# A nanobody against an integrase DNA-binding domain

Our target was the integrase DNA-binding domain-containing protein from Pseudomonadota.

Target sequence: MLTDTAVRNAKPKDKPYKIADSGGLYLLVKSAGKYWRMDYRYADKRKTLAIGVYPTVTLTAARKKRDEARELLTKEVDPALAKAVNKQVKKHANENTFQAIALE

Starting nanobody, numbered sequentially: QVQLQESGGGSVQAGGSLRLSCVASGSIISDLDVDWYRQAPGKQRELVAGILIDGFTLYGDFVKGRFTISRDNAKNTVYLQMDSLKPEDTAVYYCAALDNLPGEPLKEYWGHGTQVTVSS

Every structure and every effect of a change described here was computed, not measured.

## The CDR3 tip and the CDR2 flank

We began with P102Y. The nanobody's Pro102, in CDR3, rested against target Asp39, Arg46 and Lys47, with a backbone hydrogen bond to Arg46. The change was predicted to be harmful, and the starting sequence remained the working design. The candidate had no reliable placement on the target, so we could only suspect that tyrosine was too bulky or altered the loop's turn.

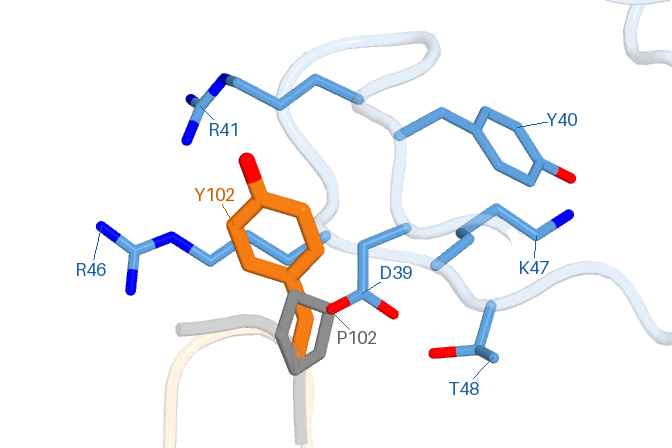
P102Y near target Asp39, Arg46 and Lys47, with the old side chain gray, the new one orange and target residues blue, as in every close-up. Dashes in these pictures mark polar contacts in a single prediction; the text follows the consensus of the predictions, so the two can differ.

Over in CDR2 came L58Y, at a leucine that touched only target Ala32. This was predicted to be helpful, and it became the working design. Tyrosine kept that contact, reached target Tyr35 and hydrogen-bonded to target Lys30, while binder Asp33 lost its salt bridge to that lysine. A longer side chain with a polar tip probably suited this mixed surface.

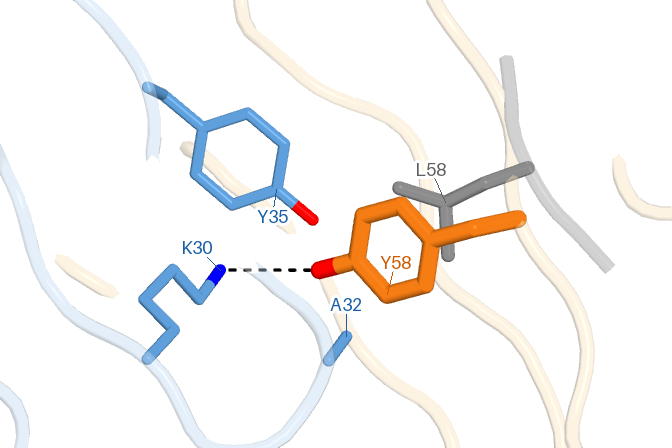
L58Y with target Lys30, Ala32 and Tyr35.

Back in CDR3, take N100S+L101R+P102L. Asn100 had hydrogen-bonded to target Arg37 and Thr48, Leu101 had grazed target Lys18, and Pro102 still lay against target Asp39, Arg46 and Lys47. The trio was helpful in the prediction, and all three changes were carried forward.

Ser100 hydrogen-bonded to target Tyr26 and Arg37 and, through its backbone, to Lys18, and it touched Leu28. Arg101 lay along target Lys47 and Thr48 and hydrogen-bonded to Arg46, which Leu102 only brushed. Binder Glu108 reached target Pro16, while a few contacts faded, including that of binder Tyr58 with target Tyr35. The loop seemed to have found a better seat, though no single change could claim the credit.

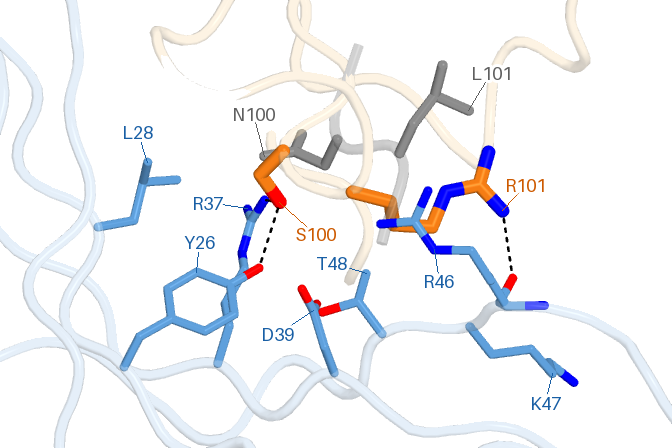
N100S and L101R among target Tyr26, Leu28, Arg37, Arg46, Lys47 and Thr48.

## CDR2 and CDR3 along the target's strands

I53K+R101K+L106D involved both loops. Ile53 had covered target Arg37, Thr48 and Ala50, Arg101 the stretch from Arg46 to Thr48, and Leu106 Pro16, Tyr17 and Lys18. The prediction was severe harm, so the working design stood. Lys53 put a positive charge beside target Arg37, and Lys101 let go of Lys47 and Thr48. Asp106 gained a salt bridge to target Lys18 but gave up the leucine's packing. Repulsion and lost packing may both have contributed.

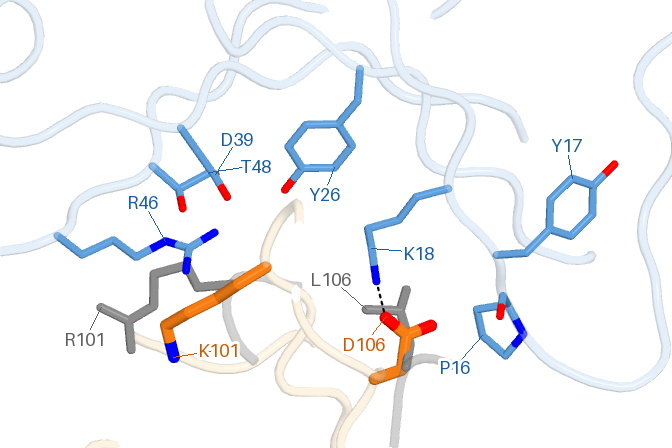
R101K and L106D with target Pro16, Tyr17, Lys18, Arg46 and Thr48.

What about D54N? In CDR2, Asp54 touched target Ala50 and formed a salt bridge with target Lys83. Removing its charge was predicted to be harmless, though it brought no gain and was not kept. Asparagine held on to Ala50 without the salt bridge, which suggested that this ion pair was worth little.

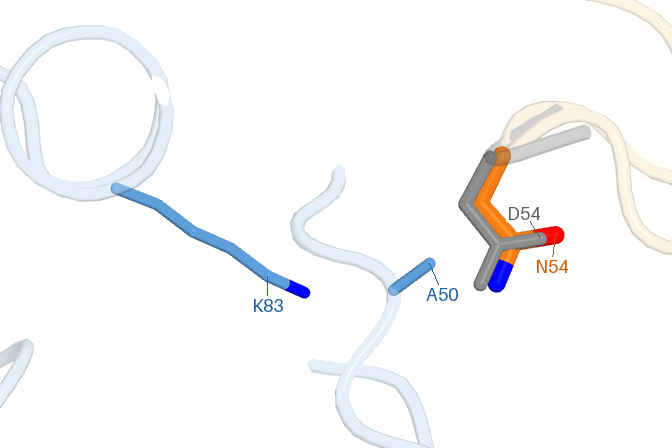
D54N with target Ala50 and Lys83.

S100Y replaced the serine nestled among target Lys18, Tyr26, Leu28 and Arg37. It came out as strongly harmful in the prediction and was dropped. Tyrosine still bonded to Arg37 and now touched target Thr48, but it lost the other three partners, and binder Leu98 and Glu108 each shed a contact. The ring was probably too large for the serine's niche.

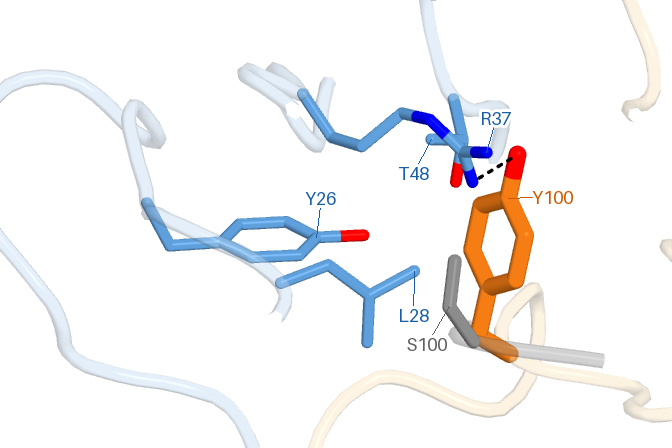
S100Y with target Tyr26, Leu28, Arg37 and Thr48.

Next was F56R, at a CDR2 phenylalanine that leaned on target Tyr35 and Val53. The change was predicted to be helpful and joined the working design. Arginine kept only Val53, and binder Asp54 lost its salt bridge. The gains appeared in CDR3: binder Ser100 and Leu102 made backbone hydrogen bonds to target Tyr26 and Lys18, respectively, and Arg101 reached target Asp39. The arginine's own contacts did not explain the benefit, which may have been indirect.

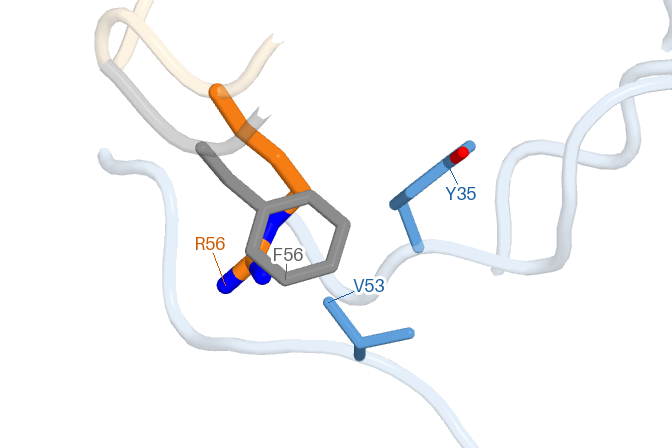
F56R with target Tyr35 and Val53.

With L106S we returned to the CDR3 leucine spanning target Pro16, Tyr17 and Lys18. Here the predicted effect was harmful, and leucine stayed. Serine only skimmed the surface, and binder Ser100, Leu102 and Glu104 each lost a hydrogen bond. The leucine's greasy bulk likely steadied the neighboring loop.

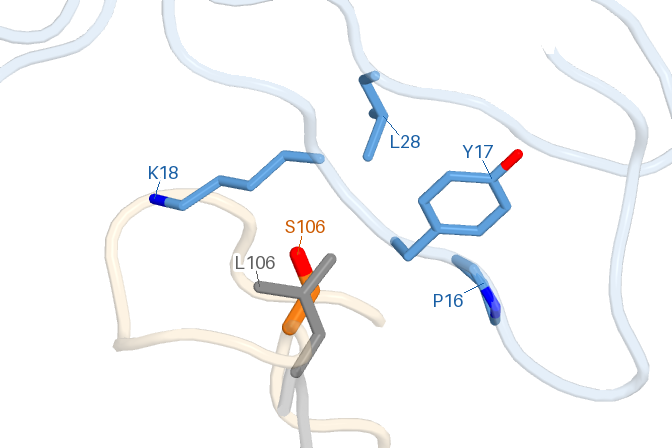
L106S with target Pro16, Tyr17, Lys18 and Leu28.

Now consider R101V. Arg101 stretched across target Asp39, Arg46, Lys47 and Thr48, with two hydrogen bonds to Arg46. Valine was predicted to be harmful and was set aside. Of those four partners it touched only Arg46, and its backbone bonded to target Lys18 instead, while binder Ser100 lost bonds to Lys18 and Tyr26. Arginine's reach and hydrogen bonding apparently held the loop in register.

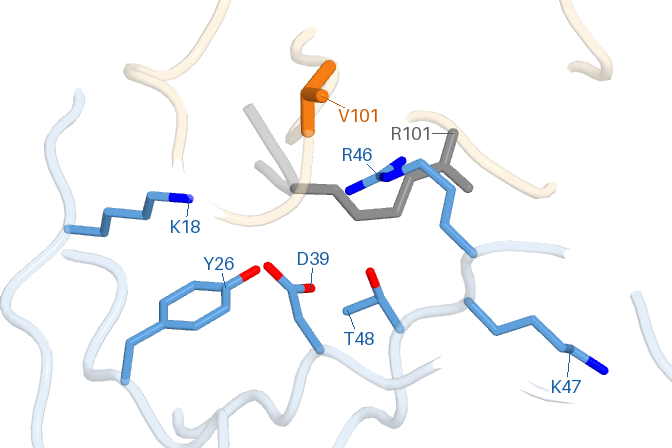
R101V with target Lys18, Asp39, Arg46, Lys47 and Thr48.

## Around target Lys18, Lys30 and Tyr35

In D35Q+S100Y+E104Y, the CDR1 residue Asp35 had formed a salt bridge with target Lys30. Ser100 had bonded to target Lys18, Tyr26 and Arg37, and Glu104 had lain against Lys18, bonding to its backbone. The combination was predicted to be very harmful and was discarded. No dependable complex emerged. S100Y had already done badly alone, so this said little about the other two changes.

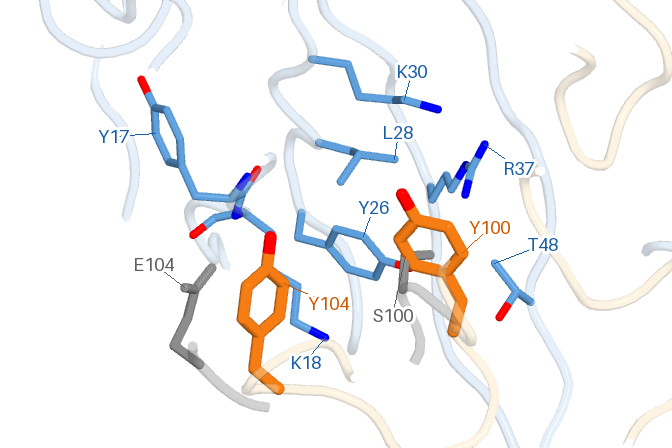
S100Y and E104Y, overlaid on the working design's pose, near target Lys18, Tyr26, Leu28 and Arg37.

R101Y+E104M+E108I lay wholly in CDR3, where Arg101 covered target Asp39 and Arg46 to Thr48, Glu104 held Lys18, and Glu108 touched Pro16. Predicted harm was large, and none of these changes was kept. Tyr101 lost target Lys47 and Thr48, Met104 made only glancing contact with Lys18, and Ile108 stayed on Pro16. Binder Asp33 took over target Lys30 from Asp35, and binder Asp99 paired with target Arg46. Those new salt bridges seemingly could not make up for the losses.

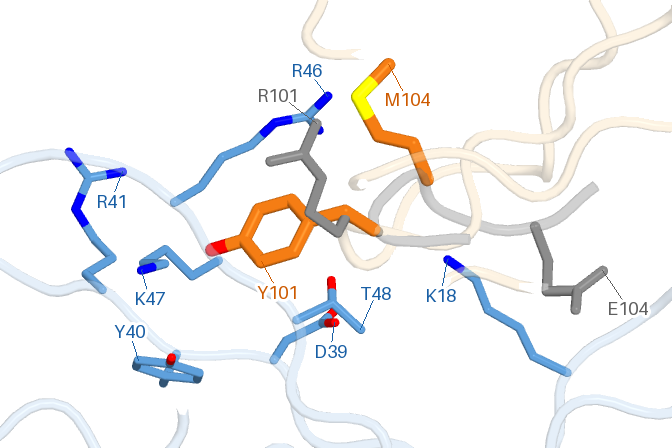
R101Y and E104M with target Lys18, Asp39, Arg46, Lys47 and Thr48.

L106N again replaced the leucine over target Pro16, Tyr17 and Lys18. Asparagine proved very harmful in the prediction, leaving the working design as it was. It touched Tyr17 and bonded to its backbone but left the other two, and binder Ser100 lost packing against target Tyr26 and Leu28. As with serine and aspartate, a polar group seemed a poor substitute for broad nonpolar contact.

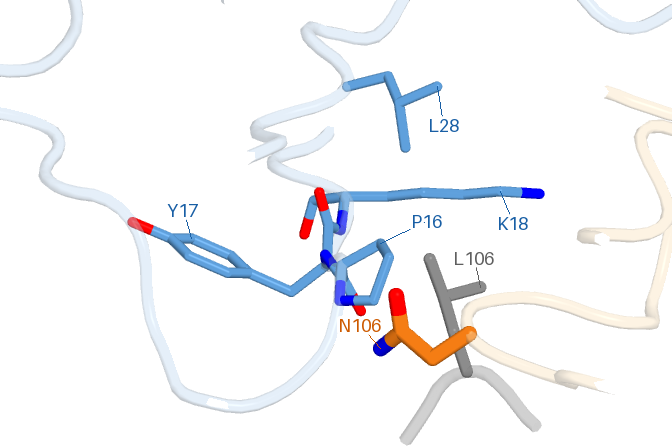
L106N with target Pro16, Tyr17, Lys18 and Leu28.

Then came G103S, at a CDR3 glycine that just brushed target Lys18. The predicted effect was neutral, so glycine remained. Serine made no consistent contact with the target, and a few contacts elsewhere came and went. This position probably contributed little directly.

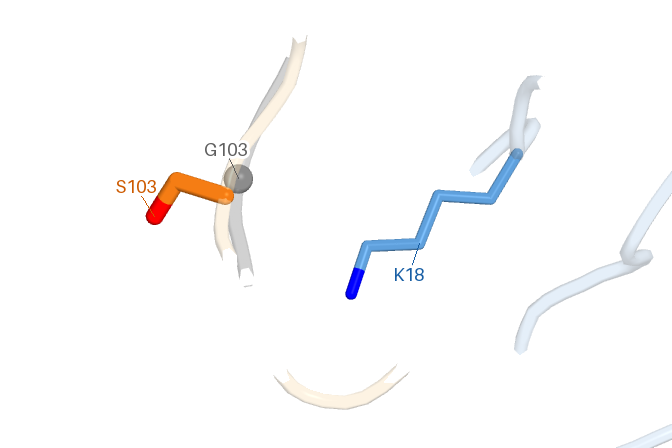
G103S beside target Lys18.

L52M changed the CDR2 leucine resting on target Tyr35. It was predicted to be harmful and was not adopted. Methionine kept that contact, but binder Ser100 and Glu104 lost hydrogen bonds to target Tyr26 and Lys18, respectively. Nothing local accounted for this, although leucine's branched shape may have positioned the nanobody better.

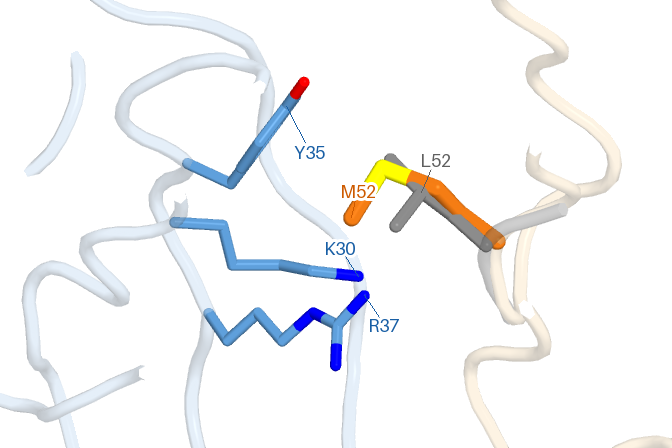
L52M with target Lys30, Tyr35 and Arg37.

D35L+Y58V+L102R spanned all three loops. Asp35 and Tyr58 had both engaged target Lys30, with Tyr58 also touching Ala32, and Leu102's backbone had bonded to target Lys18. The prediction found the set highly harmful, and it was dropped. The candidate could not be placed with any certainty. Removing both polar partners of Lys30 was one plausible cause, and adding a positive charge near a basic surface was another.

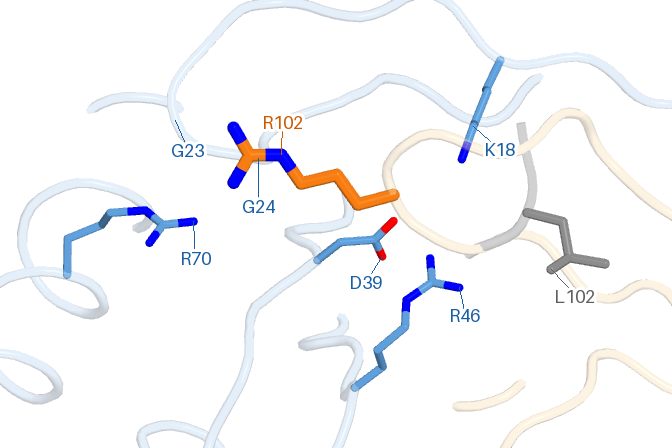
L102R, overlaid on the working design's pose, near target Lys18, Asp39, Arg46 and Arg70.

In D33N+Y58N+R101K, the old residues were CDR1's Asp33, salt-bridged to target Arg37, Tyr58 at target Lys30 and Ala32, and Arg101 along target Asp39 and Arg46 to Thr48. This too was predicted to be very harmful and was discarded, with no trustworthy pose to inspect. Three attachment points may have weakened together, but we could not divide the blame.

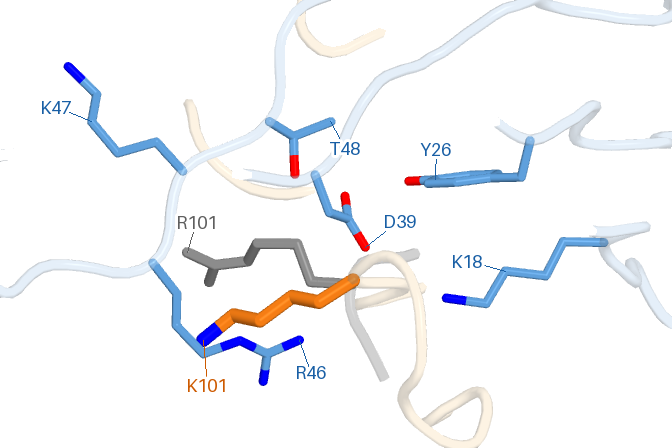
R101K, overlaid on the working design's pose, near target Asp39, Arg46, Lys47 and Thr48.

E104G removed the glutamate side chain that lay against target Lys18 and bonded to its backbone. That one change was predicted to be severely harmful, so glutamate stayed. Glycine hardly met Lys18, binder Arg101 lost target Asp39 and one bond to Arg46, and binder Ser100 lost target Leu28. Glutamate probably anchored the loop, and a second glycine beside Gly103 may have loosened it further.

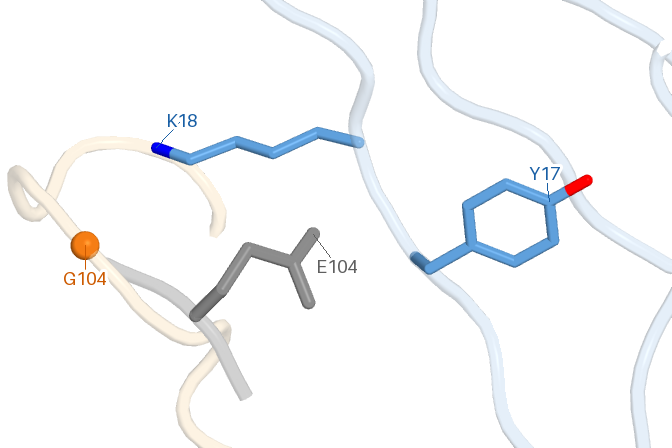
E104G with target Tyr17 and Lys18.

## The whole interface

The best design carried F56R+L58Y+N100S+L101R+P102L. It was predicted to be far better than the start, and its interface was modelled with confidence.

Final sequence: QVQLQESGGGSVQAGGSLRLSCVASGSIISDLDVDWYRQAPGKQRELVAGILIDGRTYYGDFVKGRFTISRDNAKNTVYLQMDSLKPEDTAVYYCAALDSRLGEPLKEYWGHGTQVTVSS

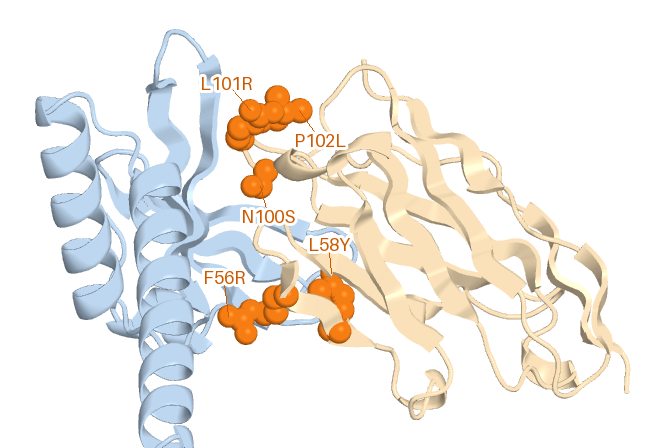
The final complex, with the target pale blue, the nanobody pale orange and the side chains that differ from the start as orange spheres.

So what did this target want? The predictions favored a closely fitted CDR3: a small polar serine at 100 beside target Tyr26 and Arg37, and a long arginine at 101 across Asp39 and Arg46 to Thr48. They also favored glutamate at 104 against target Lys18 and hydrophobic leucine at 106 over Pro16 to Lys18.

In CDR2, they favored leucine at 52 on target Tyr35, tyrosine at 58 reaching Lys30 and, for less clear reasons, arginine at 56. Binder Asp33, Asp35 and Ile53 were changed only in combinations, so the case for acids facing target Arg37 and Lys30, and for a nonpolar residue at 53, remained tentative. Binder positions 54 and 103 tolerated the mild changes tried.

The predictions argued against tyrosine at binder position 100 or in the starting loop at 102, valine at 101, glycine at 104 and small polar residues at 106. Here, a new hydrogen bond or salt bridge was no assurance of a gain when the change also unseated CDR3.